# Fitting a nanobody to the helical face of RelE3

An arginine on one helix of toxin RelE3, from Methanocaldococcus jannaschii, is the landmark of this site: the starting nanobody's CDR3 surrounds it with backbone hydrogen bonds. Nearby lie several lysines and a hydrophobic patch.

Target sequence: MKVLFAKTFVKDLKHVPGHIRKRIKLIIEECQNSNSLNDLKLDIKKIKGYHNYYRIRVGNYRIGIEVNGDTIIFRRVLHRKSIYDYFP

Starting nanobody: QLQLVESGGGLVQPGGSLRLSCEASGSTSDIFAEAWYRQAPGKQRELVAWIFINGAIIYADSVKGRFTISRDNAKNTVYLQMNSLRPEDTAIYYCAALTFDFDDDPEHWGKGTPVTVSS

Predicted structure:
């Protein structure tokens, strides 16, 4: 899949603990090497009320993603207590 | 251990062009993204552009169409080609890197290279 990043994702990533950042690196690599969401070995859930928005669980953190065709956009990465206040 | 060194700044007339370079050395294997930021006197530091390890690029709206970020992986160097320069582009330009490593501070900064756009 084609992987893109939002400005907000980069800002969020600066505040993510190092051990979670390492896991995010692996998640990004898996997304790049896969053909679809269904091929991912990740804890992915669709965001209720939206067609294209999902979240990936990484410990106490959540990655907000937008999927358009073969393109996945990493939009947010926030603590589980915060993500749904800001994503989508 | 990750070191970033900027070069290529200077004085240029409005409408001119300048190319900045940022060479990374040391522990470069965990770089997620490299960026150019700038800070004008009396202003907050602002994003100019990111380039990600996978080649994805983000530009600030103020520089789209005028500035181009690129990377030469063989040289561990990121470039910023600045065209159609304006007086408001006058700033200190900083190279930055964001890493996936275990360090508490994922951000790494160069010392900056000054750019002055004046007639």
């Amino acid at each position: 899949m084609k992987v893109l990043f939002a400005k907000t994702f980069v800002k969020d990533l600066k505040h993510v603990p190092g051990h979670i950042r390492k896991r995010i690196k692996l998640i990004i690599e898996e997304c790049q090497n896969s053909n679809s969401l269904n091929d991912l070995k990740l804890d992915i859930k669709k965001i209720k009320g939206y067609h294209n928005y999902y979240r990936i669980r990484v410990g106490n953190y959540r990655i907000g993603i937008e999927v358009n065709g073969d393109t996945i956009i990493f939009r947010r990465v926030l603590h589980r207590k915060s993500i749904y206040d800001y994503f989508p | 251990q990750l070191q970033l060194v900027e070069s290529g700044g200077g004085l240029v007339q409005p409408g001119g062009s300048l190319r900045l370079s940022c060479e990374a050395s040391g522990s470069t294997s965990d770089i997620f993204a490299e960026a150019w930021y700038r800070q004008a006197p009396g202003k907050q530091r602002e994003l100019v552009a990111w380039i990600f390890i996978n080649g994805a690029i983000i530009y600030a709206d103020s520089v789209k169409g005028r500035f181009t970020i690129s990377r030469d992986n063989a040289k561990n160097t990121v470039y910023l080609q600045m065209n159609s320069l304006r007086p408001e582009d006058t700033a200190i330009y900083y190279c930055a890197a964001l890493t996936f490593d275990f360090d508490d501070d994922p951000e790494h900064w160069g010392k900056g290279t000054p750019v002055t756009v004046s007639s």

The structures here are computed, as is every verdict on whether a mutation strengthens, weakens or maintains binding; nothing is measured. Numbering runs sequentially along each chain and follows no antibody scheme.

The arginine is target R21, and the patch comprises target F5, F9, V10, L13 and I28, met by CDR1 and CDR2. Each step mutates the incumbent, the best nanobody so far.

## CDR3 and the basic rim

Step 1 combines F52I, F102E and E107Y. In the binder, F52 of CDR2 rests on target F5 and V10, F102 lies against target H19 and K22, and E107 forms a salt bridge with target K14. The prediction is essentially unchanged, so the starting design stays. I52 keeps the same partners, E102 gains a salt bridge to K22, and Y107 touches K14 without pairing charges. One salt bridge may offset the loss of the other.

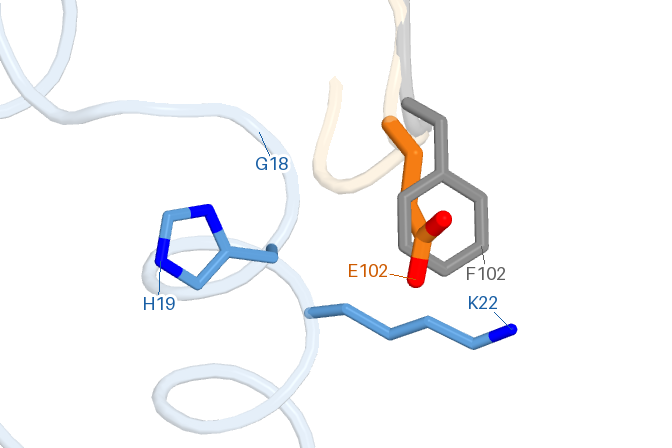
F102E beside target G18, H19 and K22, with the old side chain gray, the new one orange and target residues blue. In every panel, a dashed line is a polar contact in that particular model; the discussion ignores those that don't recur across predictions.

Step 2 makes P106A alone, at a CDR3 proline touching target K14 and R21. It scores about level with the incumbent and is not kept. Alanine reaches both residues too, suggesting that the proline ring is dispensable here.

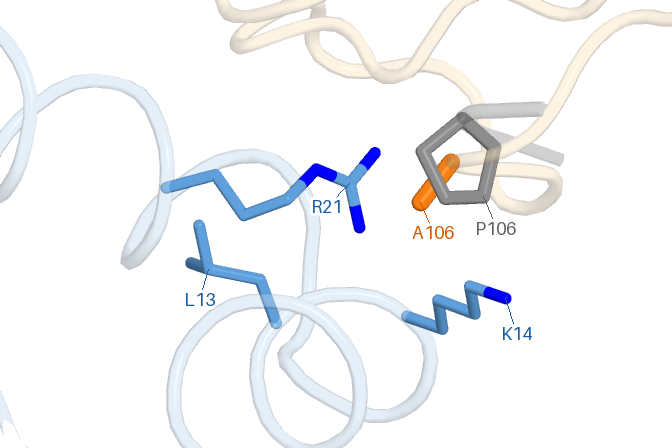
P106A with target L13, K14 and R21.

Step 3 pairs T28I, at a CDR1 position with no stable target contact, with F102D, replacing the ring beside target H19 and K22. The pair is predicted to bind better and becomes the incumbent. Binder I28 also stays clear of the target, while D102 sits against target G18 and forms a salt bridge with K22, which binder D30 gives up. An acid plausibly suits this basic edge, although T28I could contribute, and glutamate brings no net gain in step 1's combination.

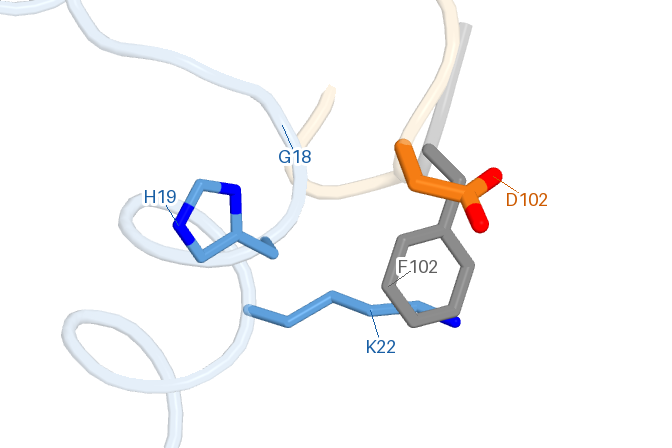
F102D with target G18, H19 and K22.

## The hydrophobic patch and the loop around R21

Step 4 tries F32L, I58E and P106A. F32 in CDR1 contacts target F5 and L13, I58 in CDR2 leans on target K7, and P106 meets target K14 and R21. The variant scores below the incumbent. It cannot be placed reliably on the target, so no contacts explain the drop. Since P106A is neutral in step 2, suspicion falls on the other mutations.

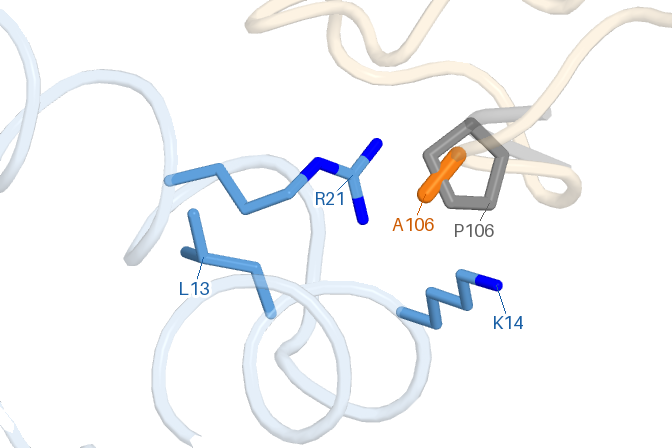
P106A, one of this step's mutations, near target L13, K14 and R21.

Step 5 changes CDR3 with L98V, T99D and D101G. L98 touches target L13 and K14, while T99 and D101 hydrogen-bond to target R21 through their backbones. The predicted effect is slightly negative, and the set is dropped. Both backbone bonds survive, as bonds needing no particular side chain can, but V98 reaches only K14. Glycine may loosen the loop, though the individual effects cannot be separated.

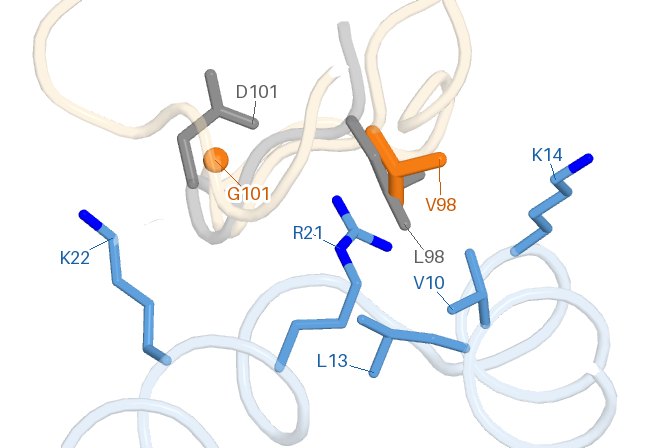
L98V and D101G among target V10, L13, K14, R21 and K22.

Step 6 joins A56V to P106A. A56 in CDR2 only grazes the target strand at V3, L4 and F5, and P106 lies against target K14 and R21. This design comes out behind in the prediction. V56 now contacts L4 and F5, and A106 keeps the proline's partners, but binder N54 loses its hydrogen bond to the V3 backbone. Added bulk may shift CDR2 unfavorably in this background.

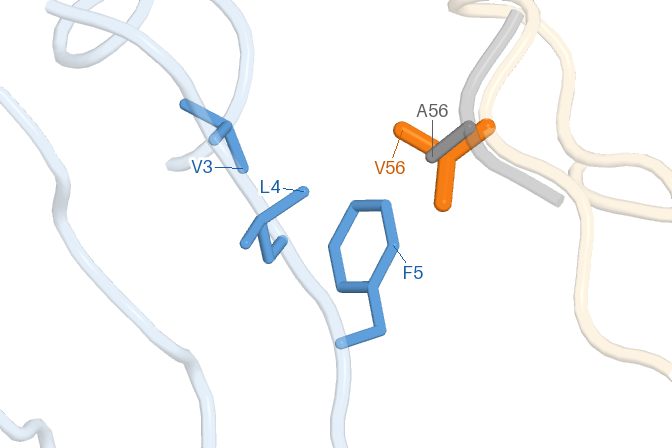
A56V beside target V3, L4 and F5.

Step 7 introduces F52Y, D101G and P106A. F52 covers target F5 and V10, the D101 backbone bonds to target R21, and P106 touches target K14 and R21. The result is predicted to bind worse. All those contacts persist, although binder I58 leaves target K7. A tyrosine hydroxyl could be costly beside a nonpolar surface, but the contacts offer no clear cause.

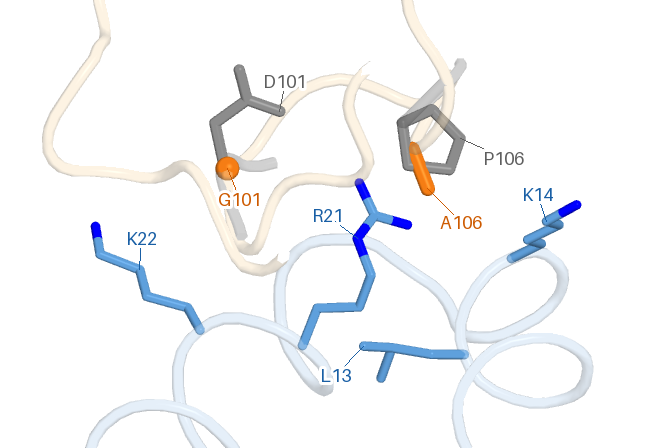
P106A and D101G with target L13, K14, R21 and K22.

Step 8 brings F32Y, A56F and D102T. F32 sits on target F5 and L13, A56 skims the target strand, and D102 pairs with target K22. The predicted effect is negative, and the model finds no dependable binding arrangement. A buried hydroxyl, crowding at the strand and removal of the acid are all possible causes.

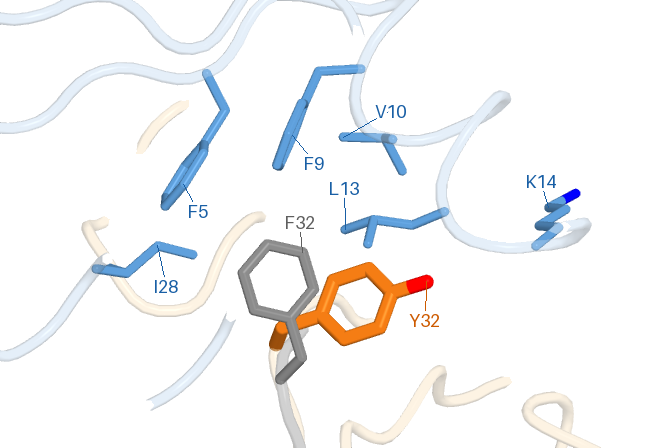
F32Y amid target F5, F9, V10, L13, K14 and I28.

Step 9 tests I58E, L98I and D101G. I58 contacts target K7, L98 spans target L13 and K14, and D101 offers its backbone to target R21. The prediction is roughly a tie, leaving the incumbent in place. E58 adds a salt bridge to K7 and G101 keeps the backbone bond, while I98 loses L13 and binder F52 loses target F5. The gains and losses may cancel. Tolerance of I58E here points toward F32L as the problem in step 4.

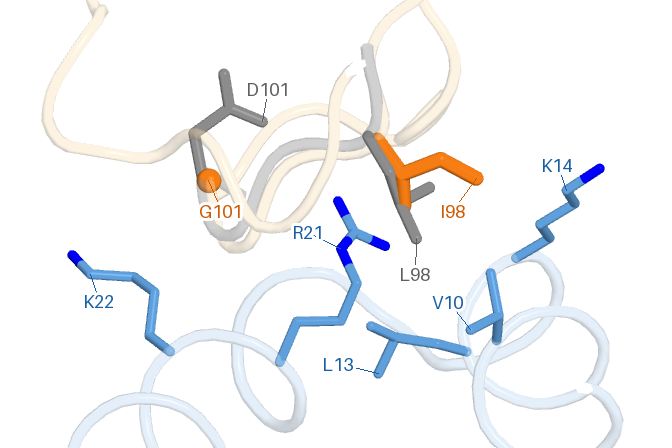
L98I and D101G among target V10, L13, K14, R21 and K22.

## The binder's aromatic contacts

Step 10 combines F52W and Y59E in CDR2. F52 lies over target F5 and V10, whereas Y59 merely brushes target K7. The variant scores far below the incumbent, with no trustworthy complex to inspect. Tryptophan may be too large for this spot, or losing the tyrosine may unsettle the nanobody's own structure.

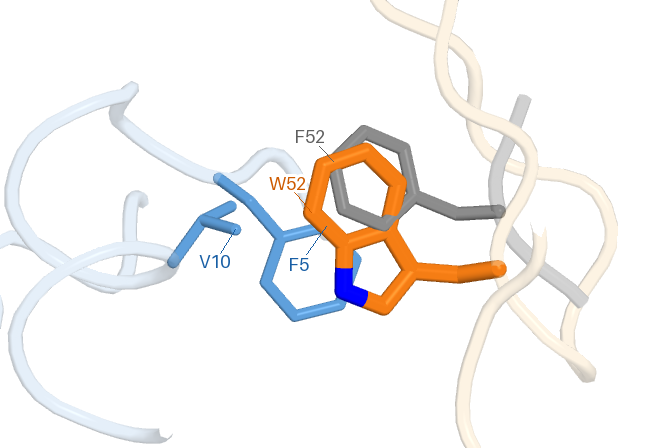
F52W against target F5 and V10.

Step 11 makes F32L and D103Q. F32 touches target F5 and L13, and the backbone of D103 in CDR3 bonds to target R21. The pair is predicted to bind worse. Q103 preserves its bond, but L32 loses L13, and binder N54 and T99 lose their hydrogen bonds to the target. Together with step 4, this suggests that leucine fills the patch less well than phenylalanine.

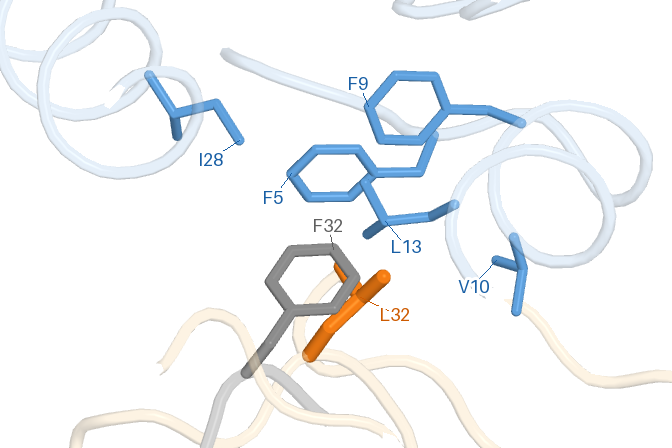
F32L with target F5, F9, V10, L13 and I28.

Step 12 is F100W alone, at a CDR3 ring lying across target R21, K25 and I28. It comes out behind in the prediction. W100 retains R21 and K25 but loses I28. Binder T99 also releases R21, and binder L98 and P106 withdraw from target K14. The larger ring probably displaces the surrounding loop.

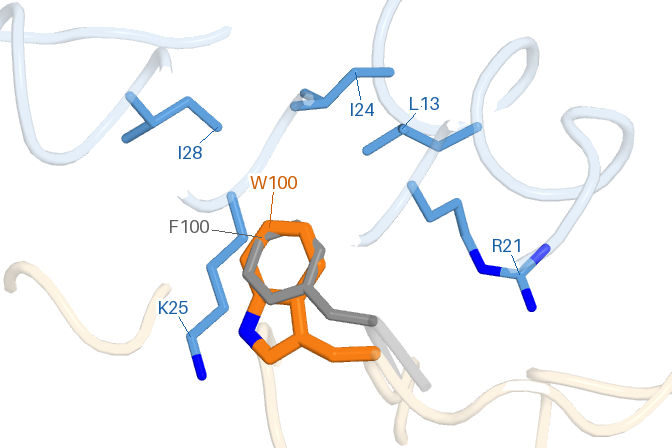
F100W among target L13, R21, I24, K25 and I28.

## The borders of the patch

Step 13 combines I53F, A56V and D103G. I53 in CDR2 has no persistent target contact, A56 hardly reaches the target strand, and D103 bonds through its backbone to target R21. The design scores above the incumbent and replaces it. F53 reaches target K25, I28 and E29, V56 meets target F5, and G103 makes no stable contact in this model. The new aromatic surface is an appealing explanation, especially as A56V is part of a losing pair in step 6, but no variant isolates it. Binder N54 again loses its bond to target V3, so that loss need not be decisive.

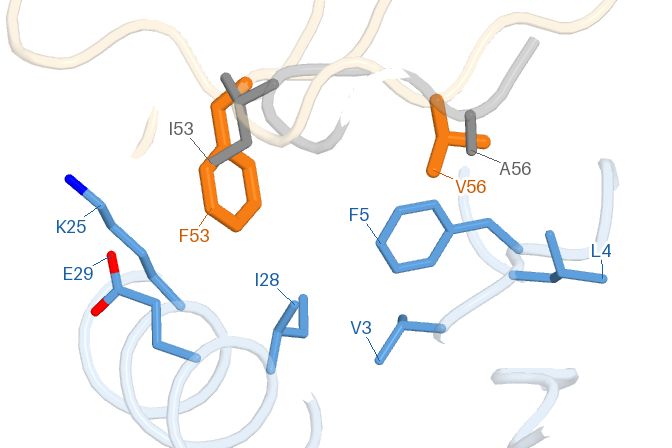
A56V and I53F with target V3, L4, F5, K25, I28 and E29.

Step 14 makes L98V alone, at a leucine now touching only target L13. The predicted effect is positive, and the mutation is kept. V98 contacts target K14 instead, binder F32 gains target F5 and F9, and binder D30 forms a salt bridge with target K25. The shorter side chain may let CDR1 settle closer. The slight loss in step 5 could then reflect the accompanying mutations or the earlier background.

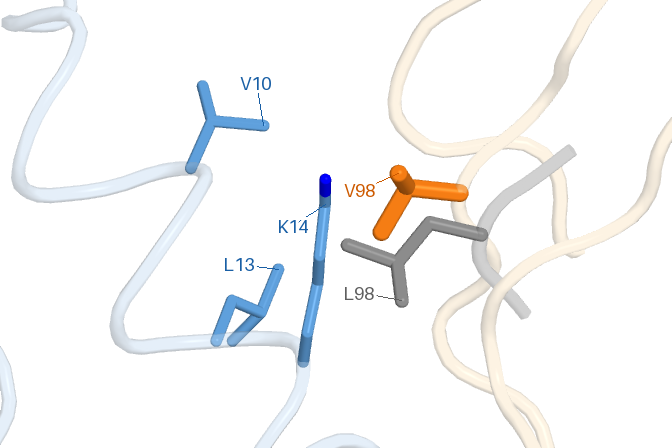
L98V beside target V10, L13 and K14.

## The interface as a whole

The best design carries T28I, I53F, A56V, L98V, F102D and D103G. It is predicted to bind far better than the start, with moderate confidence in the modelled interface.

Final nanobody: QLQLVESGGGLVQPGGSLRLSCEASGSISDIFAEAWYRQAPGKQRELVAWIFFNGVIIYADSVKGRFTISRDNAKNTVYLQMNSLRPEDTAIYYCAAVTFDDGDDPEHWGKGTPVTVSS

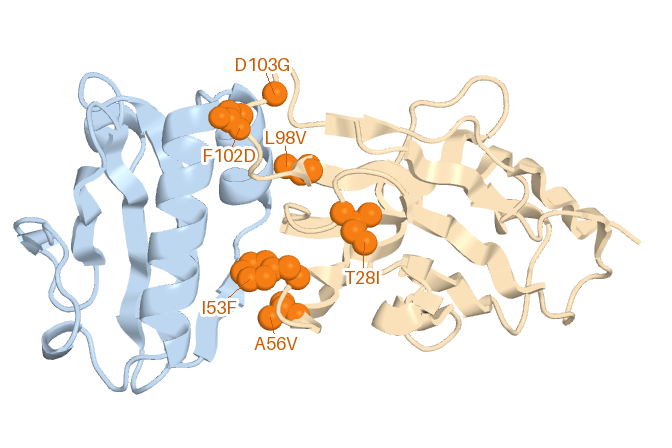
The final complex, with the target pale blue, the binder pale orange and side chains that differ from the start as orange spheres.

The predictions favor an aromatic center with acidic edges. Binder F32 and F52, flanked by W50, cover the patch around target F5 and V10. In the final model, binder F53 extends that cover across target F5 and I28, and F100 lies along target R21, K25 and I28. Compact valines suit binder positions 56 and 98 in this setting.

Around the rim, binder D30, D102 and E107 pair with target K25, K22 and K14, respectively. Target R21 is held largely by the CDR3 backbone at positions 99, 101 and, in the final model, 103, so loop shape probably matters more there than any one side chain.

The predictions argue against tryptophan at binder position 100. Less directly, because those mutations come in combinations, they also disfavor leucine or tyrosine at 32 and tyrosine or tryptophan at 52. Phenylalanine remains the best-supported choice at all three.